The target is 4a-hydroxytetrahydrobiopterin dehydratase from a Deltaproteobacteria bacterium.

Target sequence: MQKTSDIDAMTTLTVSRDGLTREELAHELQLLGKRWSVVSGELRLELLGTMAKTGMVAAFAGALAEEINHHPRILLEYAGLRLMVHTQDATTVTVMDLVYAARLEQWLRSNTWPEKR

Starting nanobody, numbered sequentially like the target: QVQLVESGGGLVQAGGSLKVSCAASGRTLSTYAMAWFRQAPGKEREFVSGINSGGSTYYADSVKGRFTISRDNTKNTVSLQMDSLKPEDTAVYYCAAFLSRRIRISDPLLALYWGQGTQVTVSS

Predicted starting complex, target first:
Amino acid sequence: MQKTSDIDAMTTLTVSRDGLTREELAHELQLLGKRWSVVSGELRLELLGTMAKTGMVAAFAGALAEEINHHPRILLEYAGLRLMVHTQDATTVTVMDLVYAARLEQWLRSNTWPEKR
Amino acid sequence: QVQLVESGGGLVQAGGSLKVSCAASGRTLSTYAMAWFRQAPGKEREFVSGINSGGSTYYADSVKGRFTISRDNTKNTVSLQMDSLKPEDTAVYYCAAFLSRRIRISDPLLALYWGQGTQVTVSS
């Protein structure tokens, strides 16, 4: 048998890049809430607010990206923040995209971020 | 949103027993695979036990035969009965939820939701 760590690493990467089924995505997107959507195979977060408040979100989003080694694109603009997470070479939302979004949403709710719109 | 809250931690003498429980709010746990992890000071979070949505159970070698995981979908809880406790079992115990499919529930990077943890201390 090959070294366990090599096999585990490949298995973990493959599973984390697996696409969600339609049922899984619909269900988990509903739990993420209204500020999340799927656009062109990406999970997208929209927040309206002052740059001071959305800047704090961007800082946490960066720390989370480093913690789980999965990185979004973040646009921080005058009126708000837009965050897009996807998996390179994937055509659908993946398990790891969802893990990132779920962790970020849990943090947002713990910090009492009001939903706008 | 799924919120997970652990309870039942405490101080127990070596050889004793303790039961920790994880309750969920916001959504039923019946569609998730569930797992317990633990983390001692200065160590990485490690897999302890898991149970899939169909009821199949999994255990780390270090706890097999001493710990029993169960789920109660009507109470929306997952529990870990810990018998023959050793000082080495001292840790913060965390509940985690995973998608109910072919997911390696021993990999903490794949957990969707985590609880805040409950301290278990086993004195010699």
């Amino acid at each position: 048998m090959q070294k366990t760590s090599d096999i585990d690493a490949m298995t973990t990467l493959t599973v984390s890049r697996d696409g969600l089924t339609r049922e899984e995505l619909a269900h988990e997107l509903q739990l993420l809430g209204k500020r999340w959507s799927v656009v062109s195979g990406e999970l997208r977060l929209e927040l309206l607010g002052t740059m001071a408040k959305t800047g704090m979100v961007a800082a946490f989003a960066g720390a989370l990206a480093e913690e789980i080694n999965h990185h979004p694109r973040i646009l921080l603009e005058y009126a708000g923040l837009r965050l897009m997470v996807h998996t390179q070479d994937a055509t659908t939302v993946t398990v790891m995209d969802l893990v990132y979004a779920a962790r970020l949403e849990q943090w947002l709710r713990s910090n009492t971020w009001p939903e706008k719109r | 949103q799924v919120q997970l809250v652990e309870s039942g931690g405490g101080l127990v003498q070596a050889g004793g027993s303790l039961k920790v429980s994880c309750a969920a709010s916001g959504r039923t746990l019946s569609t998730y695979a569930m797992a317990w992890f633990r983390q001692a000071p200065g160590k990485e979070r490690e897999f302890v036990s898991g149970i899939n949505s169909g009821g199949s159970t999994y255990y780390a070698d270090s706890v097999k035969g001493r710990f029993t995981i169960s789920r109660d979908n009507t109470k929306n809880t997952v529990s870990l009965q810990m018998d023959s406790l050793k000082p080495e079992d001292t840790a913060v115990y965390y509940c985690a939820a995973f998608l109910s499919r072919r997911i390696r529930i021993s990999d903490p990077l794949l957990a969707l939701y985590w609880g805040q943890g409950t301290q278990v201390t086993v004195s010699s």

All structures and binding effects described here are computed predictions, not measurements.

## Step 1: R27T

Variant R27T is predicted to be an improved binder and becomes the reference, the design on which further swaps are made. In CDR1, threonine rests against target L31 just as arginine does, so the long, charged side chain seems unnecessary. Binder V2 also settles against L31 and F47 against target I7, while binder Q1 loses its backbone hydrogen bond to L31.

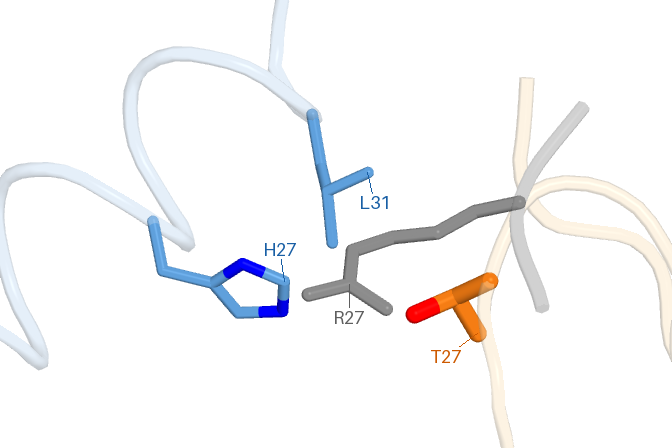
R27T near target H27 and L31, with the old side chain gray, the new one orange and target residues blue. Dashes in these pictures mark polar contacts in a single prediction; the discussion ignores those that don't recur across predictions.

## Step 2: L110Y and Y113W

Together, L110Y and Y113W decrease predicted affinity, so neither is kept. In CDR3, L110 only grazes the target, whereas tyrosine lies against target V15 and M96. Tryptophan at 113 gives up a hydrogen bond to target E28 and leans on L31, A102 and Q106. The added aromatic contact brings no net benefit, though either swap could be responsible.

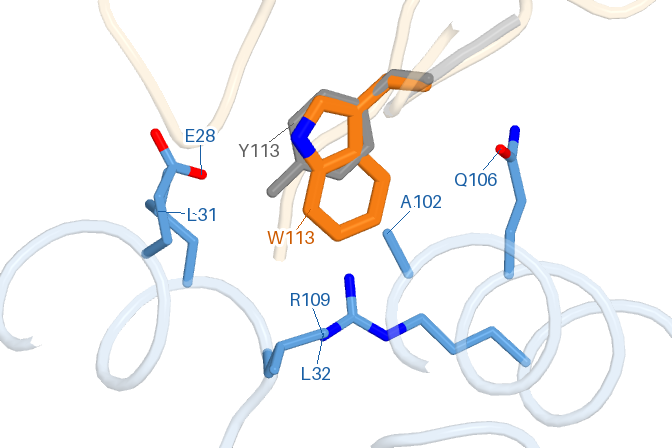
Y113W with target E28, L31, A102 and Q106.

## Step 3: L99Y

When L99Y is introduced into the reference, predicted binding is greatly weakened. The CDR3 leucine sits against target E28, V95 and L98, and with tyrosine the complex cannot be modelled reliably. The ring may be too large for this site. Leucine stays.

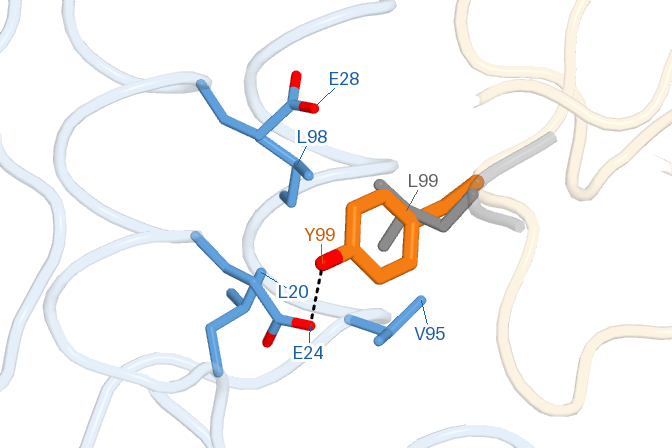
L99Y with target L20, E24, E28, V95 and L98.

## Step 4: L112N

Variant L112N is modelled as a severely compromised binder and is dropped. L112, in CDR3, covers a nonpolar helical patch formed by target L98, V99 and A102. Asparagine yields no dependable binding arrangement. It is close to leucine in size, but its amide probably sheds water here without finding hydrogen-bond partners.

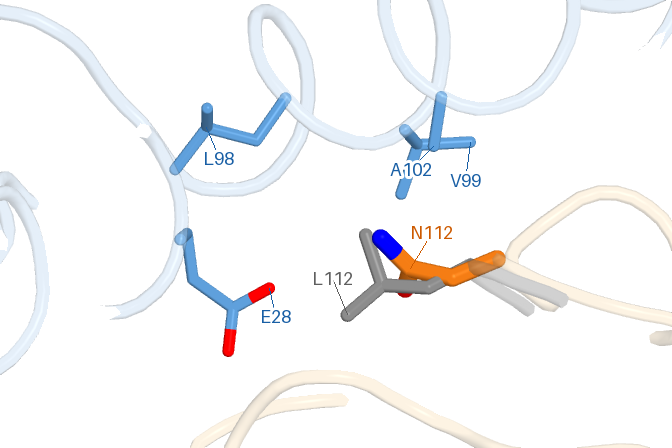
L112N with target L98, V99 and A102.

## Step 5: R104A and L112Q

The R104A and L112Q pair sharply decreases predicted affinity and is discarded. Alanine cannot make the salt bridge from CDR3 R104 to target D8, and glutamine puts another amide where leucine meets the nonpolar patch. The binder's placement becomes uncertain. Step 4 makes L112Q the likelier cause, but the two effects are not separated.

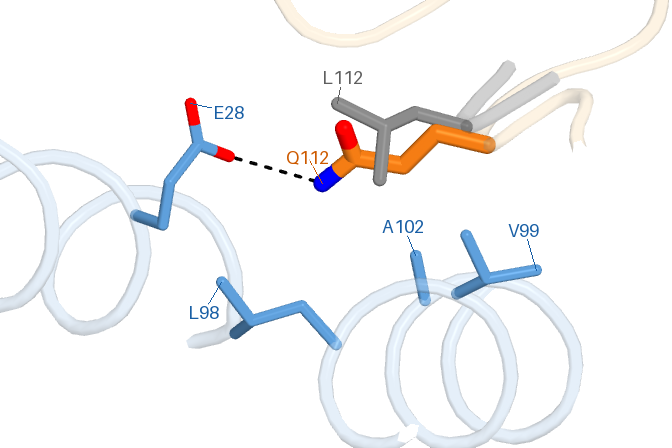
L112Q with target L98, V99 and A102.

## Step 6: L112G

With L112G, binding is predicted to be much weaker, and the reference stands. Glycine removes the side chain that covers target L98, V99 and A102, and again no trustworthy complex emerges. Avoiding a polar group is apparently not enough: the patch seems to need nonpolar bulk.

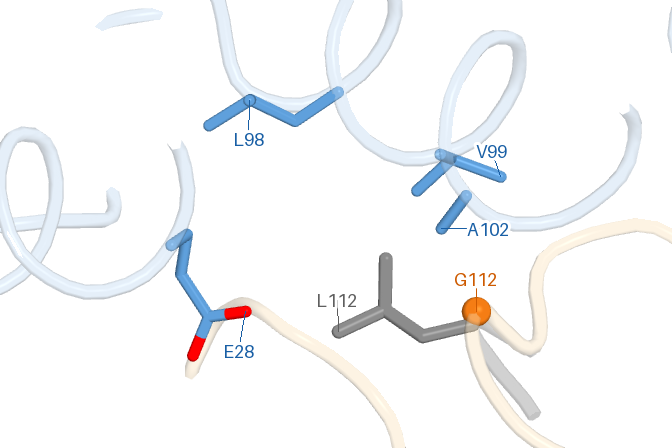
L112G with target L98, V99 and A102.

## Step 7: Y32R and L109I

The variant carrying Y32R and L109I is predicted to be a much improved binder and becomes the reference. In CDR1, tyrosine's hydrogen bond and packing with target E28 give way to an arginine salt bridge. In CDR3, isoleucine keeps leucine's contact with target I68. Binder Y113 trades its E28 hydrogen bond for contact with target A102, while binder T27 and I103 lose touch with L31 and V15, respectively. The charge pair is a plausible source of the gain, but neither swap is tested alone.

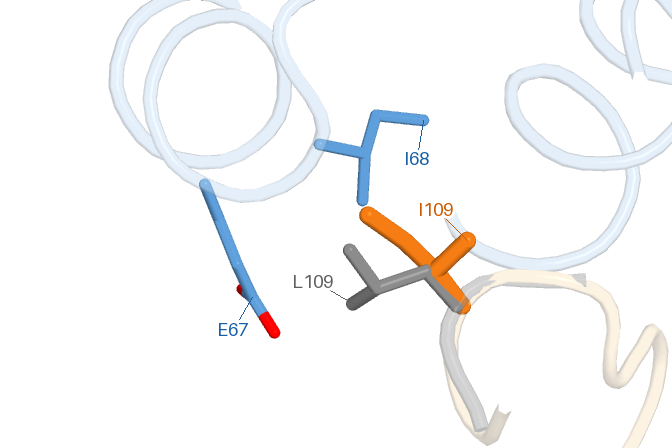
L109I with target E67 and I68.

## Step 8: R104P

Within the binder, R104P increases predicted affinity and is carried forward. In the current reference, R104 merely brushes target M10, whereas proline packs against V15. Binder I103 returns to V15 too, and binder D107 now touches and hydrogen bonds to target T12. Proline restricts the backbone, so it may hold CDR3 in a shape that suits this helix.

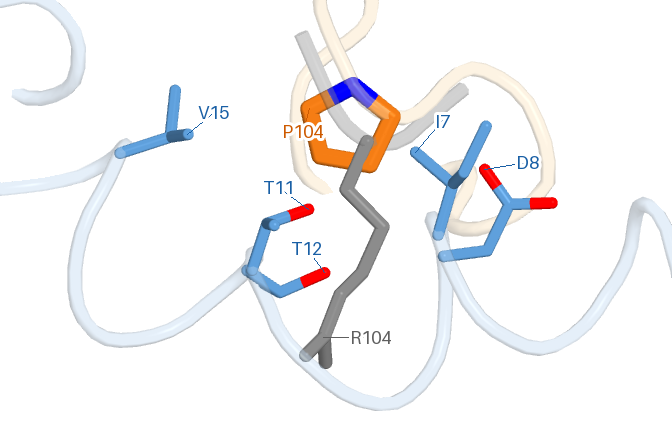
R104P with target D8, T11, T12 and V15.

## Step 9: P104S and L112P

When P104S and L112P are introduced, predicted binding is greatly weakened, and both are rejected. Serine loses proline's contact with target V15. Proline at 112 reaches target V99 but leaves L98 and A102. Binder R101 gains packing on target E24 yet loses its bonds to D18 and G19, and binder D107 loses its hydrogen bond to T12. Both swaps reduce nonpolar packing, so either could contribute.

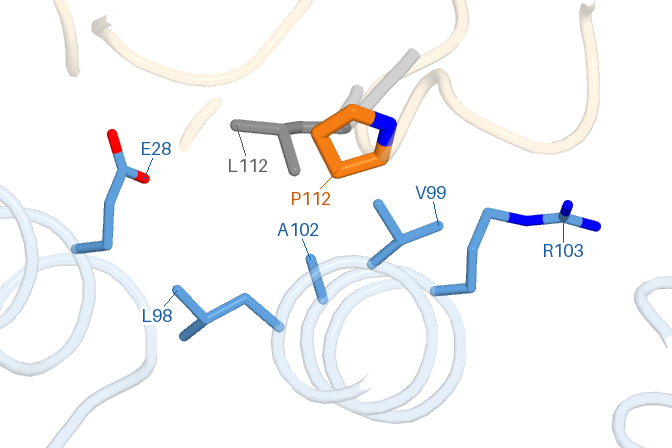
L112P with target L98, V99 and A102.

## Step 10: R32Y and I109E

The R32Y and I109E variant is modelled as a far poorer binder and is set aside. Tyrosine replaces the salt bridge to target E28 with a hydrogen bond and packing. I109 nestles against target T12, I68 and M96, whereas glutamate makes only glancing contacts, including with E67. Binder Y113 regains its bond to E28, but R101 and D107 let go of target D18 and T12, respectively. An acid probably suits this largely nonpolar site beside E67 poorly, though the reversal at 32 may also cost.

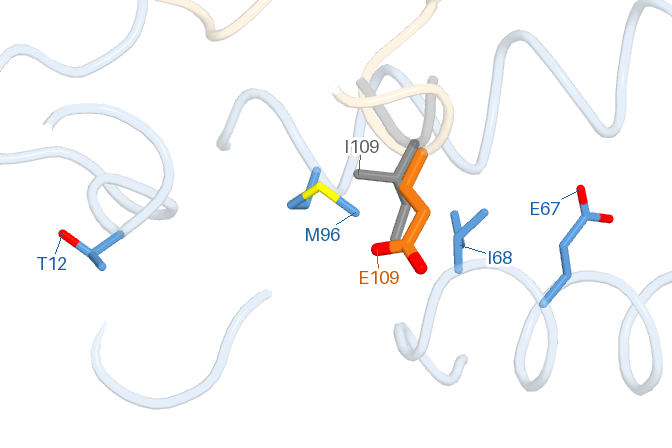
I109E with target T12, E67, I68 and M96.

## Step 11: R101S

The R101S swap decreases predicted affinity, so arginine stays. From CDR3, it forms salt bridges with target D18 and E24 and a hydrogen bond to the G19 backbone. Serine, short and uncharged, makes no lasting contact. Binder L99 also loses target V95 and L98, and binder L110 slides from V15 to S16, suggesting that arginine helps position the loop.

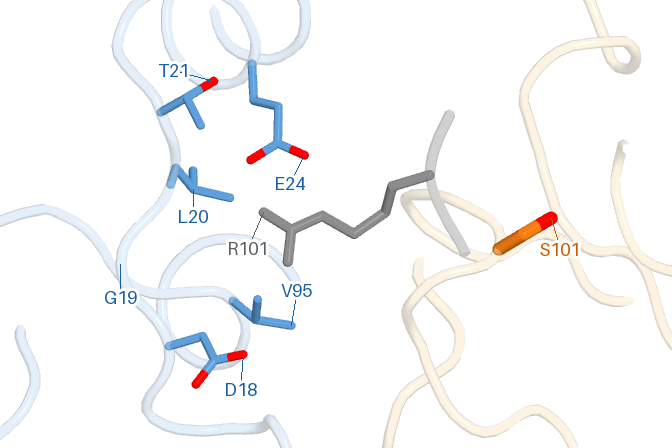
R101S with target D18, G19 and E24.

## Step 12: D107K

When D107K is introduced, predicted binding is left essentially unchanged, and the reference keeps aspartate. That CDR3 residue touches and hydrogen bonds to target T12, while lysine only skims it. Neither the hydrogen bond nor the negative charge appears essential.

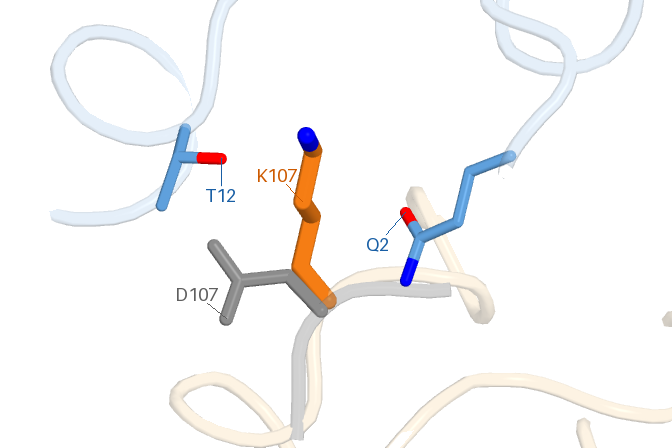
D107K with target Q2 and T12.

## Step 13: D107L

Variant D107L is predicted to be a weaker binder and is not kept. Leucine still touches target T12 but cannot hydrogen bond through its side chain, and binder L110 loses its own T12 contact. Lysine is tolerated without the bond, so its loss alone is an unlikely explanation. This position may be partly exposed and prefer a water-friendly side chain.

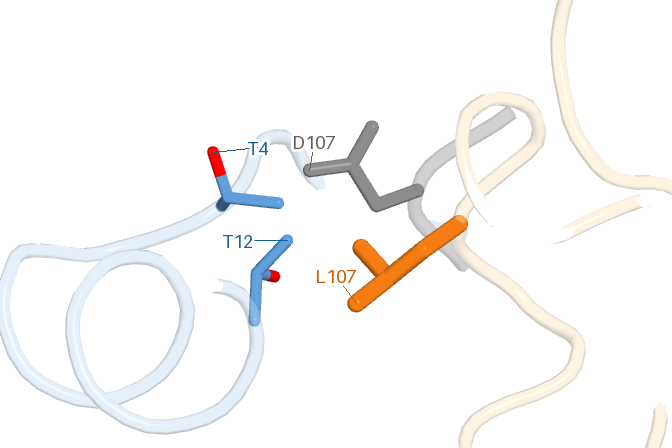
D107L with target T4 and T12.

## Step 14: L99Y

Made on the current reference, L99Y sharply decreases predicted affinity and is rejected. Tyrosine keeps leucine's contacts with target E28, V95 and L98, adds L20 and E24, and hydrogen bonds to E24, while binder L110 loses target V15. These mostly added contacts do not explain the drop. The result does agree with step 3, so the ring may fit only at a cost to the surrounding loop.

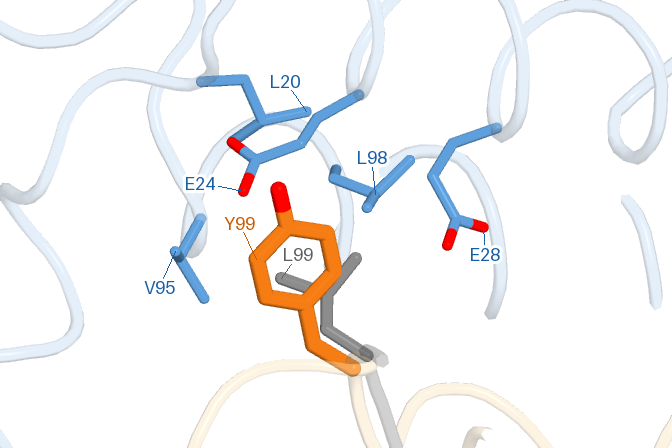
L99Y with target L20, E24, E28, V95 and L98.

## Step 15: R32T

With R32T, predicted binding is greatly weakened, and arginine is retained. Threonine keeps no stable target contact in place of the E28 salt bridge, and the binder shifts. Its R101 loses target D18 and G19, its I103 moves from V15 to V95, and its Y58 meets target D6. This single swap suggests that reaching E28 from position 32 helps anchor the whole interface.

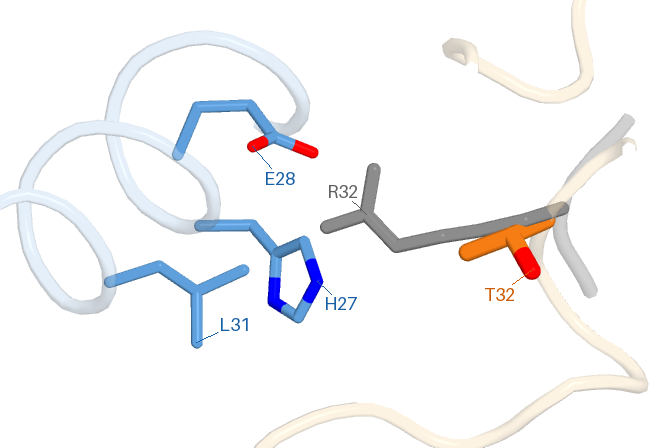
R32T with target H27, E28 and L31.

## Step 16: L110G

The L110G swap decreases predicted affinity and is not adopted. Leucine now packs against target T12 and V15, whereas glycine only grazes V99. The binder shifts here too, bringing its R102 to target E24 and V95 and its I103 to V95. Binder L99 loses target L98, and R101 loses D18 and G19. Leucine's bulk probably helps seat CDR3.

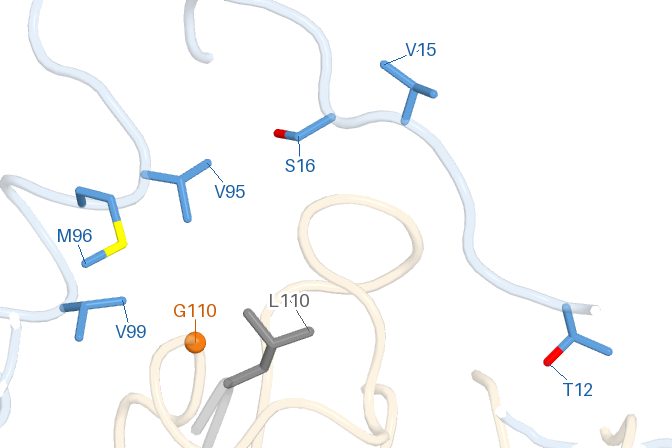
L110G with target T12, V15, S16 and V99.

## The resulting design

The best design is the reference from step 8, carrying R27T, Y32R, R104P and L109I. Its interface is modelled with confidence, and it is predicted to bind far better than the starting nanobody.

Final sequence: QVQLVESGGGLVQAGGSLKVSCAASGTTLSTRAMAWFRQAPGKEREFVSGINSGGSTYYADSVKGRFTISRDNTKNTVSLQMDSLKPEDTAVYYCAAFLSRRIPISDPILALYWGQGTQVTVSS

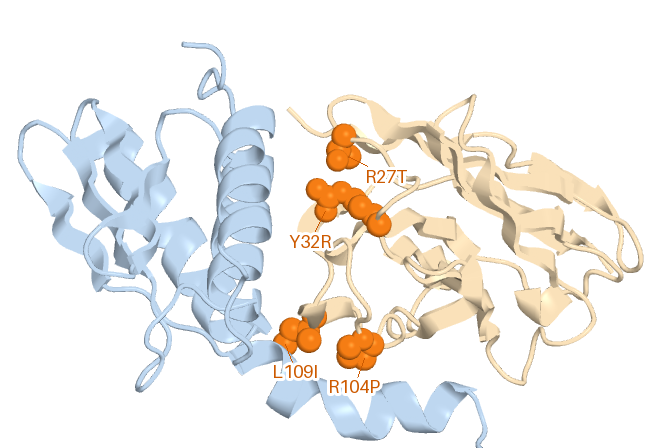
The final complex, with the target pale blue, the binder pale orange and side chains that differ from the start as orange spheres.

## What the target wants

The predictions favor nonpolar CDR3 side chains against the target's helices: L112 on target L98, V99 and A102, and L99 on target E28, V95 and L98. They also favor binder P104 and L110 against target V15. Binder I109 appears to suit target T12, I68 and M96, though it is only ever changed alongside position 32.

The target's acidic residues are best met by arginines, with binder R32 on E28 and binder R101 on D18, E24 and the G19 backbone. Binder position 107 accepts aspartate or lysine better than leucine, and threonine is preferred to arginine at 27.

The models argue against short side chains at binder positions 32 and 101, glycine at 110, tyrosine at 99, and asparagine or glycine at 112. Glutamine or proline at 112 and glutamate at 109 are suspect on the evidence of paired swaps. Extra contacts from larger aromatic residues bring no predicted gain in the variants tried.